Biochemist: What surface does this nanobody cover on its target, a muconolactone isomerase domain-containing protein from Intrasporangiaceae?

The target sequence is MKVLAISSNIGDTSALLADEAAEVDDLVRRGIALQVLVKADWSGAALLLEVPDLETARATVVALPIAAHGLTRFELTPVVEVPTPGSGDAGRAAEPRGHAG

The starting binder is QVKLEESGGGLVQAGGSLRLSCAASGRTSSIGITGWFRQTPGKERELVAAILLAVGSTHYADSVKGRFTISRDNAKSTVYLQMNSLKPEDTAVYYCAAGELGGLFNYWGPGTQVTVSS

Here is the predicted structure of the unmutated complex.
Amino acid sequence: MKVLAISSNIGDTSALLADEAAEVDDLVRRGIALQVLVKADWSGAALLLEVPDLETARATVVALPIAAHGLTRFELTPVVEVPTPGSGDAGRAAEPRGHAG
Amino acid sequence: QVKLEESGGGLVQAGGSLRLSCAASGRTSSIGITGWFRQTPGKERELVAAILLAVGSTHYADSVKGRFTISRDNAKSTVYLQMNSLKPEDTAVYYCAAGELGGLFNYWGPGTQVTVSS
Repeated sequence: MKVLAISSNIGDTSALLADEAAEVDDLVRRGIALQVLVKADWSGAALLLEVPDLETARATVVALPIAAHGLTRFELTPVVEVPTPGSGDAGRAAEPRGHAG
Repeated sequence: QVKLEESGGGLVQAGGSLRLSCAASGRTSSIGITGWFRQTPGKERELVAAILLAVGSTHYADSVKGRFTISRDNAKSTVYLQMNSLKPEDTAVYYCAAGELGGLFNYWGPGTQVTVSS
């Protein structure tokens, strides 16, 4: 199942961010984290997780260094991906002449 | 893939300034985030400053706010750390790190020593 995990930082994460990045990159390598996003204001991150169940998603994120030290909180939302047209369709946003087919 | 090289480290007196440079080569268009980390012996690496390259928003560790400034030159694929009002506590090896799609900081430079004498 897919779970959207969104974090909100509570304190200064600077001392843990190197370890956090290494653990998140490992989750990406193992196919557990499908996407990693950083909030534009630096207040947290979003992970799209592929896990068996919500309990596994929770165990995964609370074990990450920043959450394990009580410096962030994750909110978890089970999600289902809705297929979208391929991003290779450069005209997808508009309906000009390029959509003869 | 991506290679990072730091420069600009050295010995400086307390109150002085240094400018570190992090030059990226390879597939630099895929880099979304660049940061400076530092490490002293016996301690873990800590974030000093980071920048989100798409929007230009910056983040600083509390210990360096108001003294350090991260900036970018996209034409040169280079990120800078201007370090002002340096203190002996700023003595560390400074690492540049970058992330592309699918990672936060998955590329690291070899590091540059900064030594601040009292």

Structural biologist: It covers a helical stretch, the neighbouring strand and a loop bearing the target's W42. Binder residues I33, A50, L52, S57 and H59 gather around that tryptophan, while F37, L47, L104 and F105 meet the helical stretch. Numbering is sequential along each chain, with no antibody scheme. All structures and binding outcomes here are computed, not measured.

Biochemist: With the starting binder as the reference, is I51E/L104N deleterious to binding?

Structural biologist: Yes, it is predicted to be severely deleterious. In the reference, L104 in CDR3 rests against the target's A21, V24 and V36, while I51 in CDR2 only grazes its W42. The candidate cannot be placed reliably on the target. A polar asparagine may suit that nonpolar patch poorly, and glutamate may disturb the binder's own packing, but their effects cannot be separated.

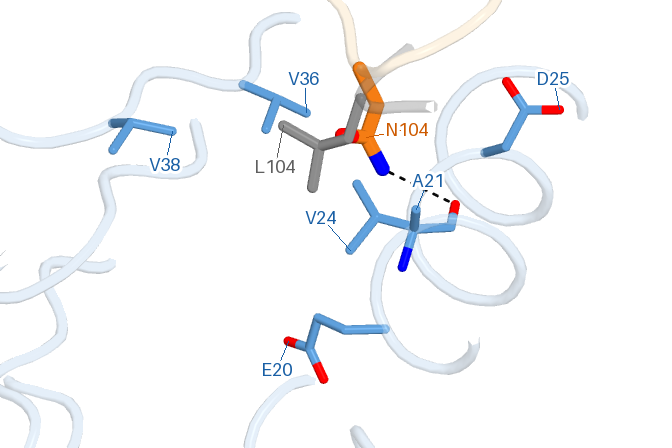
L104N, with the old side chain gray, the new one orange and target residues, including A21, V24, D25 and V36, blue. Throughout, dashed lines are the polar contacts of just the one model drawn; the discussion ignores those that don't recur across predictions.

Biochemist: How would you rate T58I/G102D: helps, hurts or neutral?

Structural biologist: Neutral, by prediction, so the reference stays. Binder position 58 in CDR2 only brushes the target's W42 with either side chain, and position 102 in CDR3 remains at the fringe of the target's V28. Neither change makes or breaks a substantial contact.

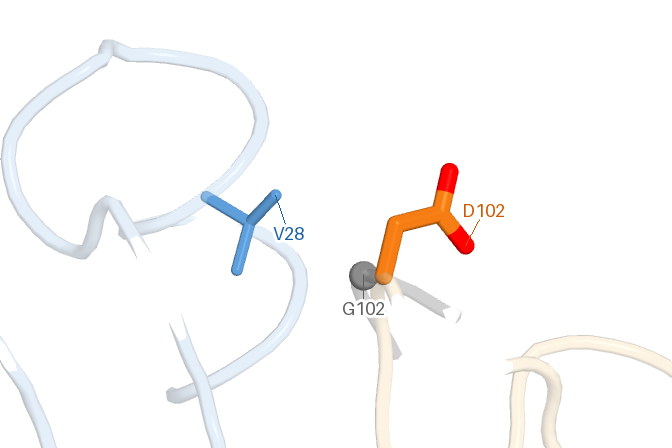
G102D beside the target's V28.

Biochemist: Would G102P make the binder better?

Structural biologist: Probably, yes: predicted binding improves, and this candidate becomes the reference. Proline settles against the target's V28, which glycine hardly reaches, although the binder's L104 loses contact with the target's V24. The nonpolar ring plausibly suits valine better than aspartate does, and it may also stiffen CDR3.

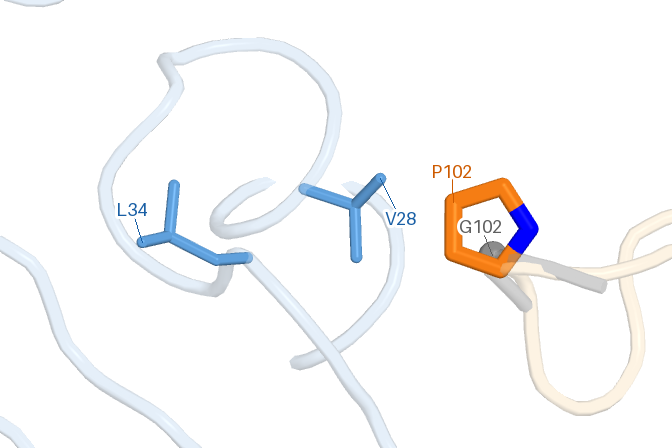
G102P with the target's V28 and L34.

Biochemist: True or false: with L104S, the binder no longer binds as well as the reference.

Structural biologist: True, it is predicted to bind far less well. The binder's L104 lies against the target's A21 and hydrogen-bonds through its backbone to D25; with serine, no dependable binding arrangement emerges. Serine could still offer that backbone bond, so I infer that leucine's nonpolar bulk matters.

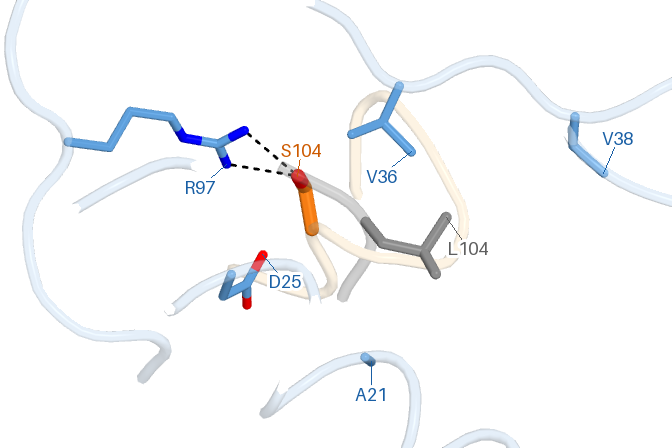
L104S with target residues including A21, D25, V36 and V38.

Biochemist: Does L52F make the binder stick better?

Structural biologist: No, it makes predicted binding worse. L52 in CDR2 fits against the target's V38, A40 and W42. Phenylalanine keeps V38 and W42 but loses A40, and the binder's S57 loses its hydrogen bonds to W42. The broad, rigid ring may be an awkward shape for this spot.

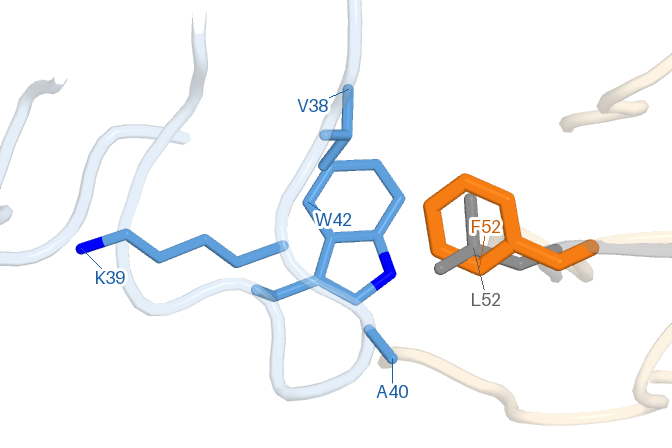
L52F among the target's V38, K39, A40 and W42.

Biochemist: With F105V, is binding weaker or stronger?

Structural biologist: Much weaker, in the prediction. F105 in CDR3 covers L17 and A21 on the target's helix, whereas the valine candidate has no trustworthy placement. A short, branched side chain probably cannot span the same nonpolar surface.

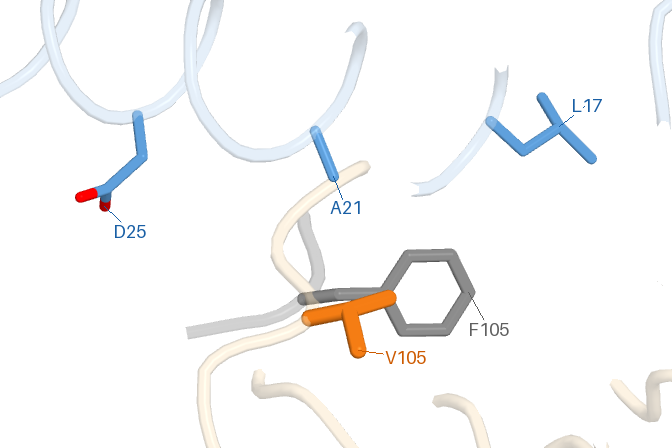
F105V with the target's L17, A21 and D25.

Biochemist: Is L52V deleterious to binding?

Structural biologist: Yes, it is computed to be deleterious. Where the binder's leucine meets the target's V38, A40 and W42, valine only skims W42. The binder also loses the backbone hydrogen bond from S57 to that tryptophan, and F105's contact with the target's L17. Valine seems too short, so with phenylalanine also faring poorly, shape appears to matter beyond hydrophobicity.

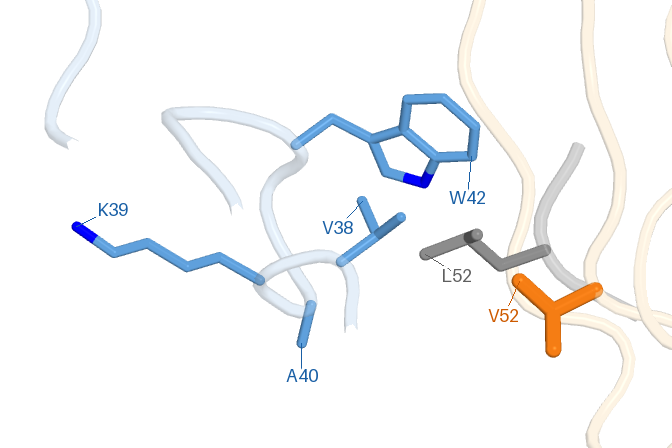
L52V among the target's V38, K39, A40 and W42.

Biochemist: Rate F105Y: helps, hurts or neutral?

Structural biologist: It hurts predicted binding. The binder's tyrosine keeps the target's A21 but gives up L17. Retaining a ring may explain why the penalty is smaller than for valine, while the added hydroxyl may sit uneasily on this nonpolar patch.

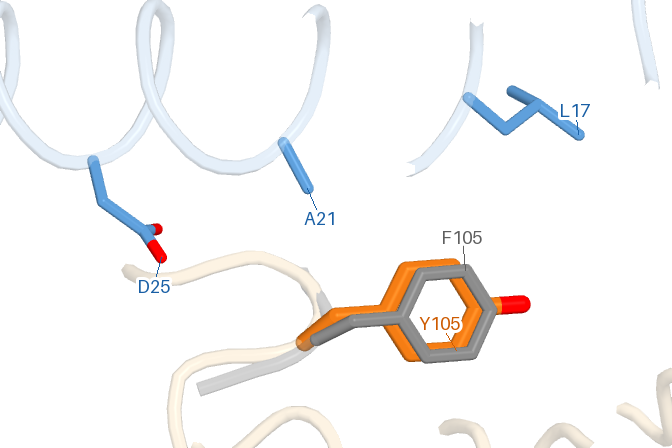
F105Y with the target's L17, A21 and D25.

Biochemist: Would T34V/L101K make the binder better?

Structural biologist: Probably, yes: modelled binding improves, and both changes join G102P in the reference. Binder position 34 in CDR1 has no consistent target contact before or after. In CDR3, L101 has none either, and lysine only just reaches the target's Q35. These contacts do not explain the gain, and neither change can be credited alone.

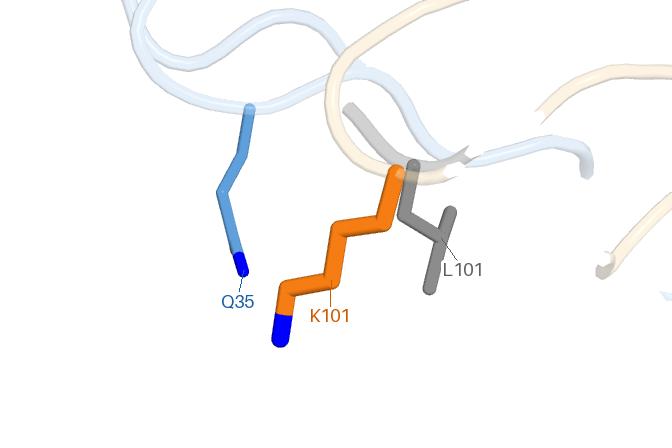
L101K beside the target's Q35.

Biochemist: True or false: with I33N, binding falls short of the reference.

Structural biologist: True, it is predicted to fall far short. I33 in CDR1 leans on the target's W42, whereas asparagine holds no lasting contact with the target. The tryptophan's broad ring probably needs a nonpolar neighbour here, which a small amide cannot supply.

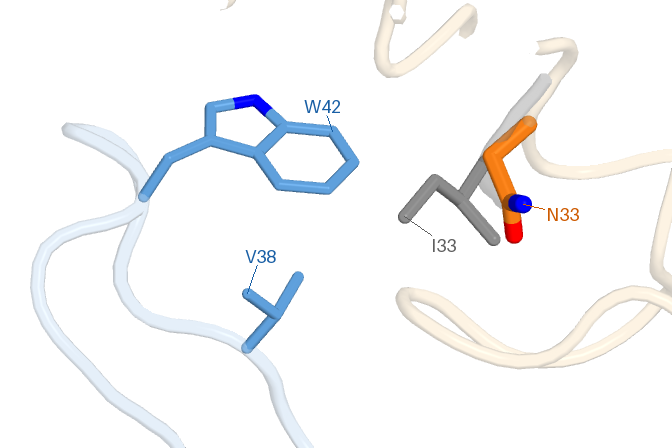
I33N with the target's V38 and W42.

Biochemist: Does S57M/P102M make the binder stick better?

Structural biologist: No, computed binding is far worse. S57 in CDR2 hydrogen-bonds to the target's A40 backbone and to W42; methionine loses those bonds and merely brushes A40. Meanwhile, the binder's M102 keeps the target's V28 and adds L34, and the binder's L47 gains contact with W42. I suspect the lost hydrogen bonds outweigh the extra packing, though removing proline could also cost something.

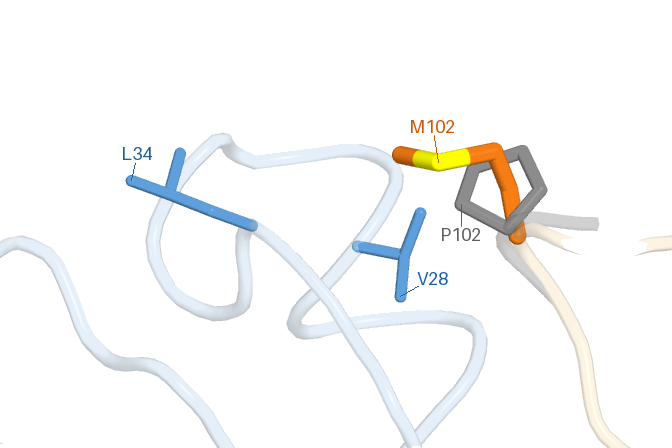
P102M with the target's V28 and L34.

Biochemist: With L52F on the reference that now carries T34V/L101K, is binding weaker or stronger?

Structural biologist: Far weaker, as modelled. Phenylalanine again keeps the target's V38 and W42 while losing A40, and the binder's S57 again loses its hydrogen bonds to W42. The changes elsewhere do not appear to help accommodate the ring.

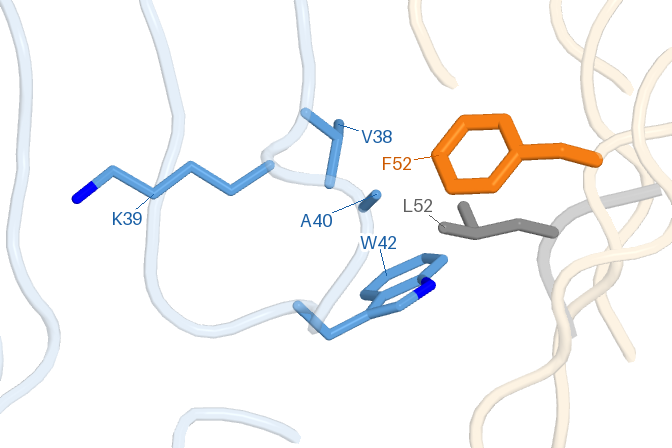
L52F with the target's V38, K39, A40 and W42.

Biochemist: Is A50I/I51L deleterious to binding?

Structural biologist: Yes, strongly so by prediction. In the reference's CDR2, A50 sits against the target's W42 and I51 scarcely touches it. The candidate's position on the target is too uncertain to assign contacts. Isoleucine may crowd the tryptophan where alanine fits, but a contribution from I51L cannot be excluded.

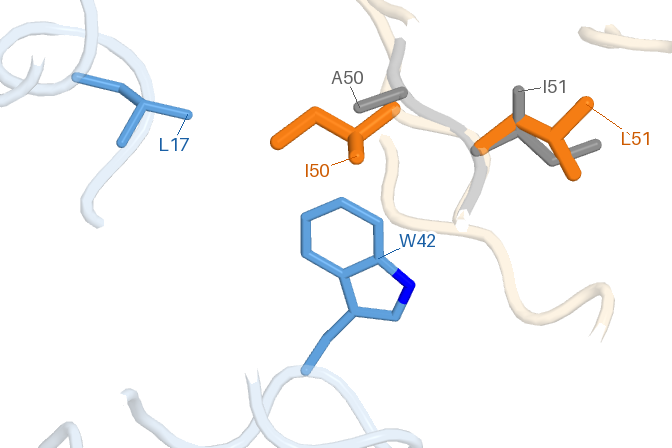
A50I/I51L laid onto the reference's pose, with the target's L17 and W42.

Biochemist: Does G103Y help, hurt or make no difference?

Structural biologist: It helps predicted binding and is carried into the reference. Glycine in CDR3 barely reaches the target's D25, whereas tyrosine lies along D25, V28 and R29. The binder's F105 also gains a backbone hydrogen bond to D25. The ring probably covers helix surface that glycine leaves open, and tyrosine is well suited to such a mix of nonpolar and charged neighbours.

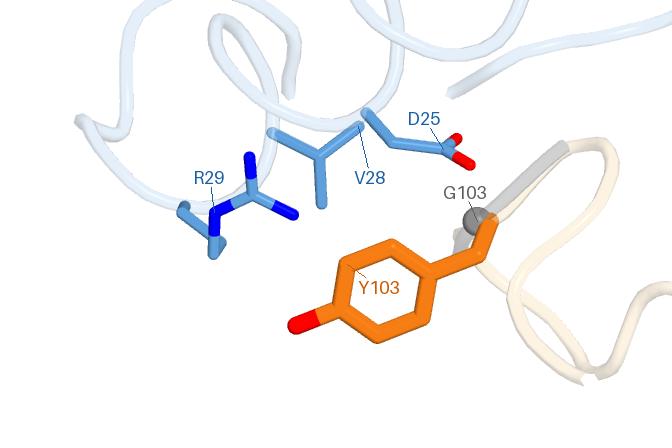
G103Y with the target's D25, V28 and R29.

Biochemist: With G103Y in place, would L52F make the binder better?

Structural biologist: Probably not; the prediction looks far worse. This time phenylalanine retains all of leucine's target partners, V38, A40 and W42, with no losses elsewhere. The contacts do not explain the drop, so the hydrogen bonds lost in the earlier L52F candidates are unlikely to be the whole story.

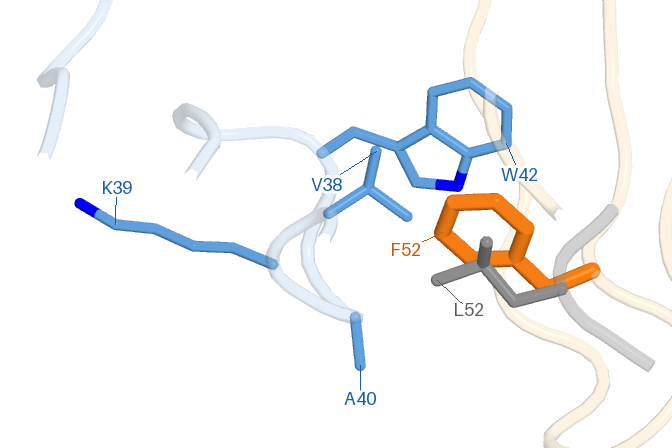
L52F beside the target's V38, K39, A40 and W42.

Biochemist: True or false: with G32V/N106D, the binder no longer matches the reference.

Structural biologist: True, it is expected to bind far less well. Binder position 32 in CDR1 has no persistent target contact either way, and position 106 in CDR3 loses its faint touch on the target's D25. Elsewhere, the binder's F37, L52 and P102 lose the target's L17, A40 and V28, respectively. Its P102 and Y103 now meet the target's V38, and its L104 presses on D25. This suggests that CDR3 shifts, perhaps because the new aspartate is repelled by D25 or because valine restricts CDR1; neither change is isolated.

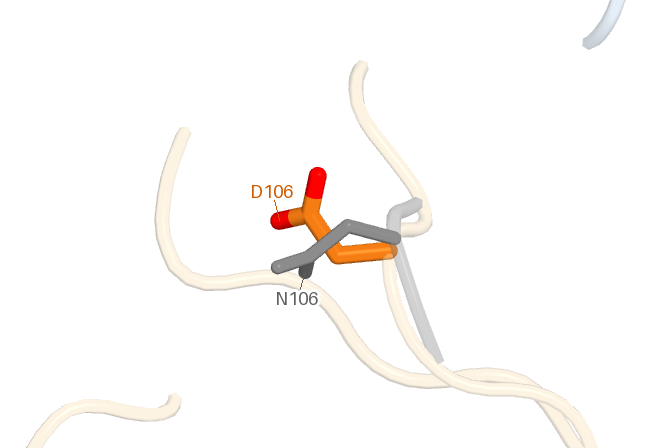
N106D, with the old binder laid onto the new pose and no target residue near enough to draw.

Biochemist: Which design comes out best overall?

Structural biologist: The one carrying T34V/L101K/G102P/G103Y. It is predicted to bind far better than the starting binder, with a confidently modelled interface.

Its sequence is QVKLEESGGGLVQAGGSLRLSCAASGRTSSIGIVGWFRQTPGKERELVAAILLAVGSTHYADSVKGRFTISRDNAKSTVYLQMNSLKPEDTAVYYCAAGEKPYLFNYWGPGTQVTVSS

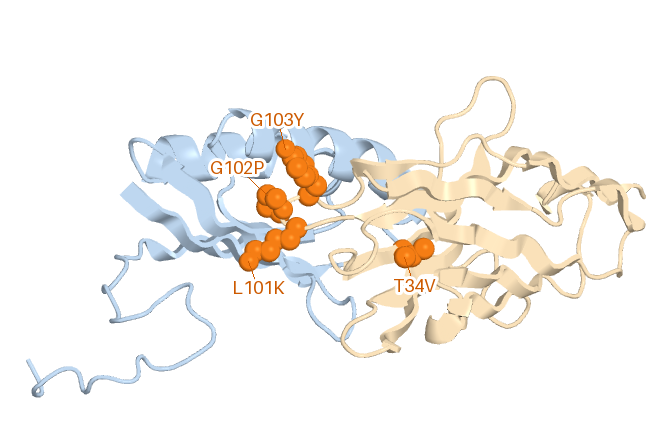
The whole final complex, with the target pale blue, the binder pale orange and side chains that differ from the start as orange spheres.

Biochemist: So what does this target want from a binder?

Structural biologist: Around the target's W42, the predictions favor a close nonpolar fit, with isoleucine at binder position 33 and leucine at 52. They also support keeping the binder's small A50 and hydrogen-bonding S57, though that evidence comes from paired changes.

Along the target's helix, they favor leucine at binder position 104 and phenylalanine at 105 over the target's L17 and A21 patch, proline at 102 against V28, and tyrosine at 103 across D25, V28 and R29. The binder's F37, L47 and H59 also make contacts, but no candidate varies them. T34V/L101K is favored as a pair, without a clear structural reason.

In the binder, the predictions argue against polar replacements at 33 and 104, shortening L52 or making it aromatic, and shrinking F105 or adding a hydroxyl to it. They also disfavor the pairs A50I/I51L, S57M/P102M and G32V/N106D.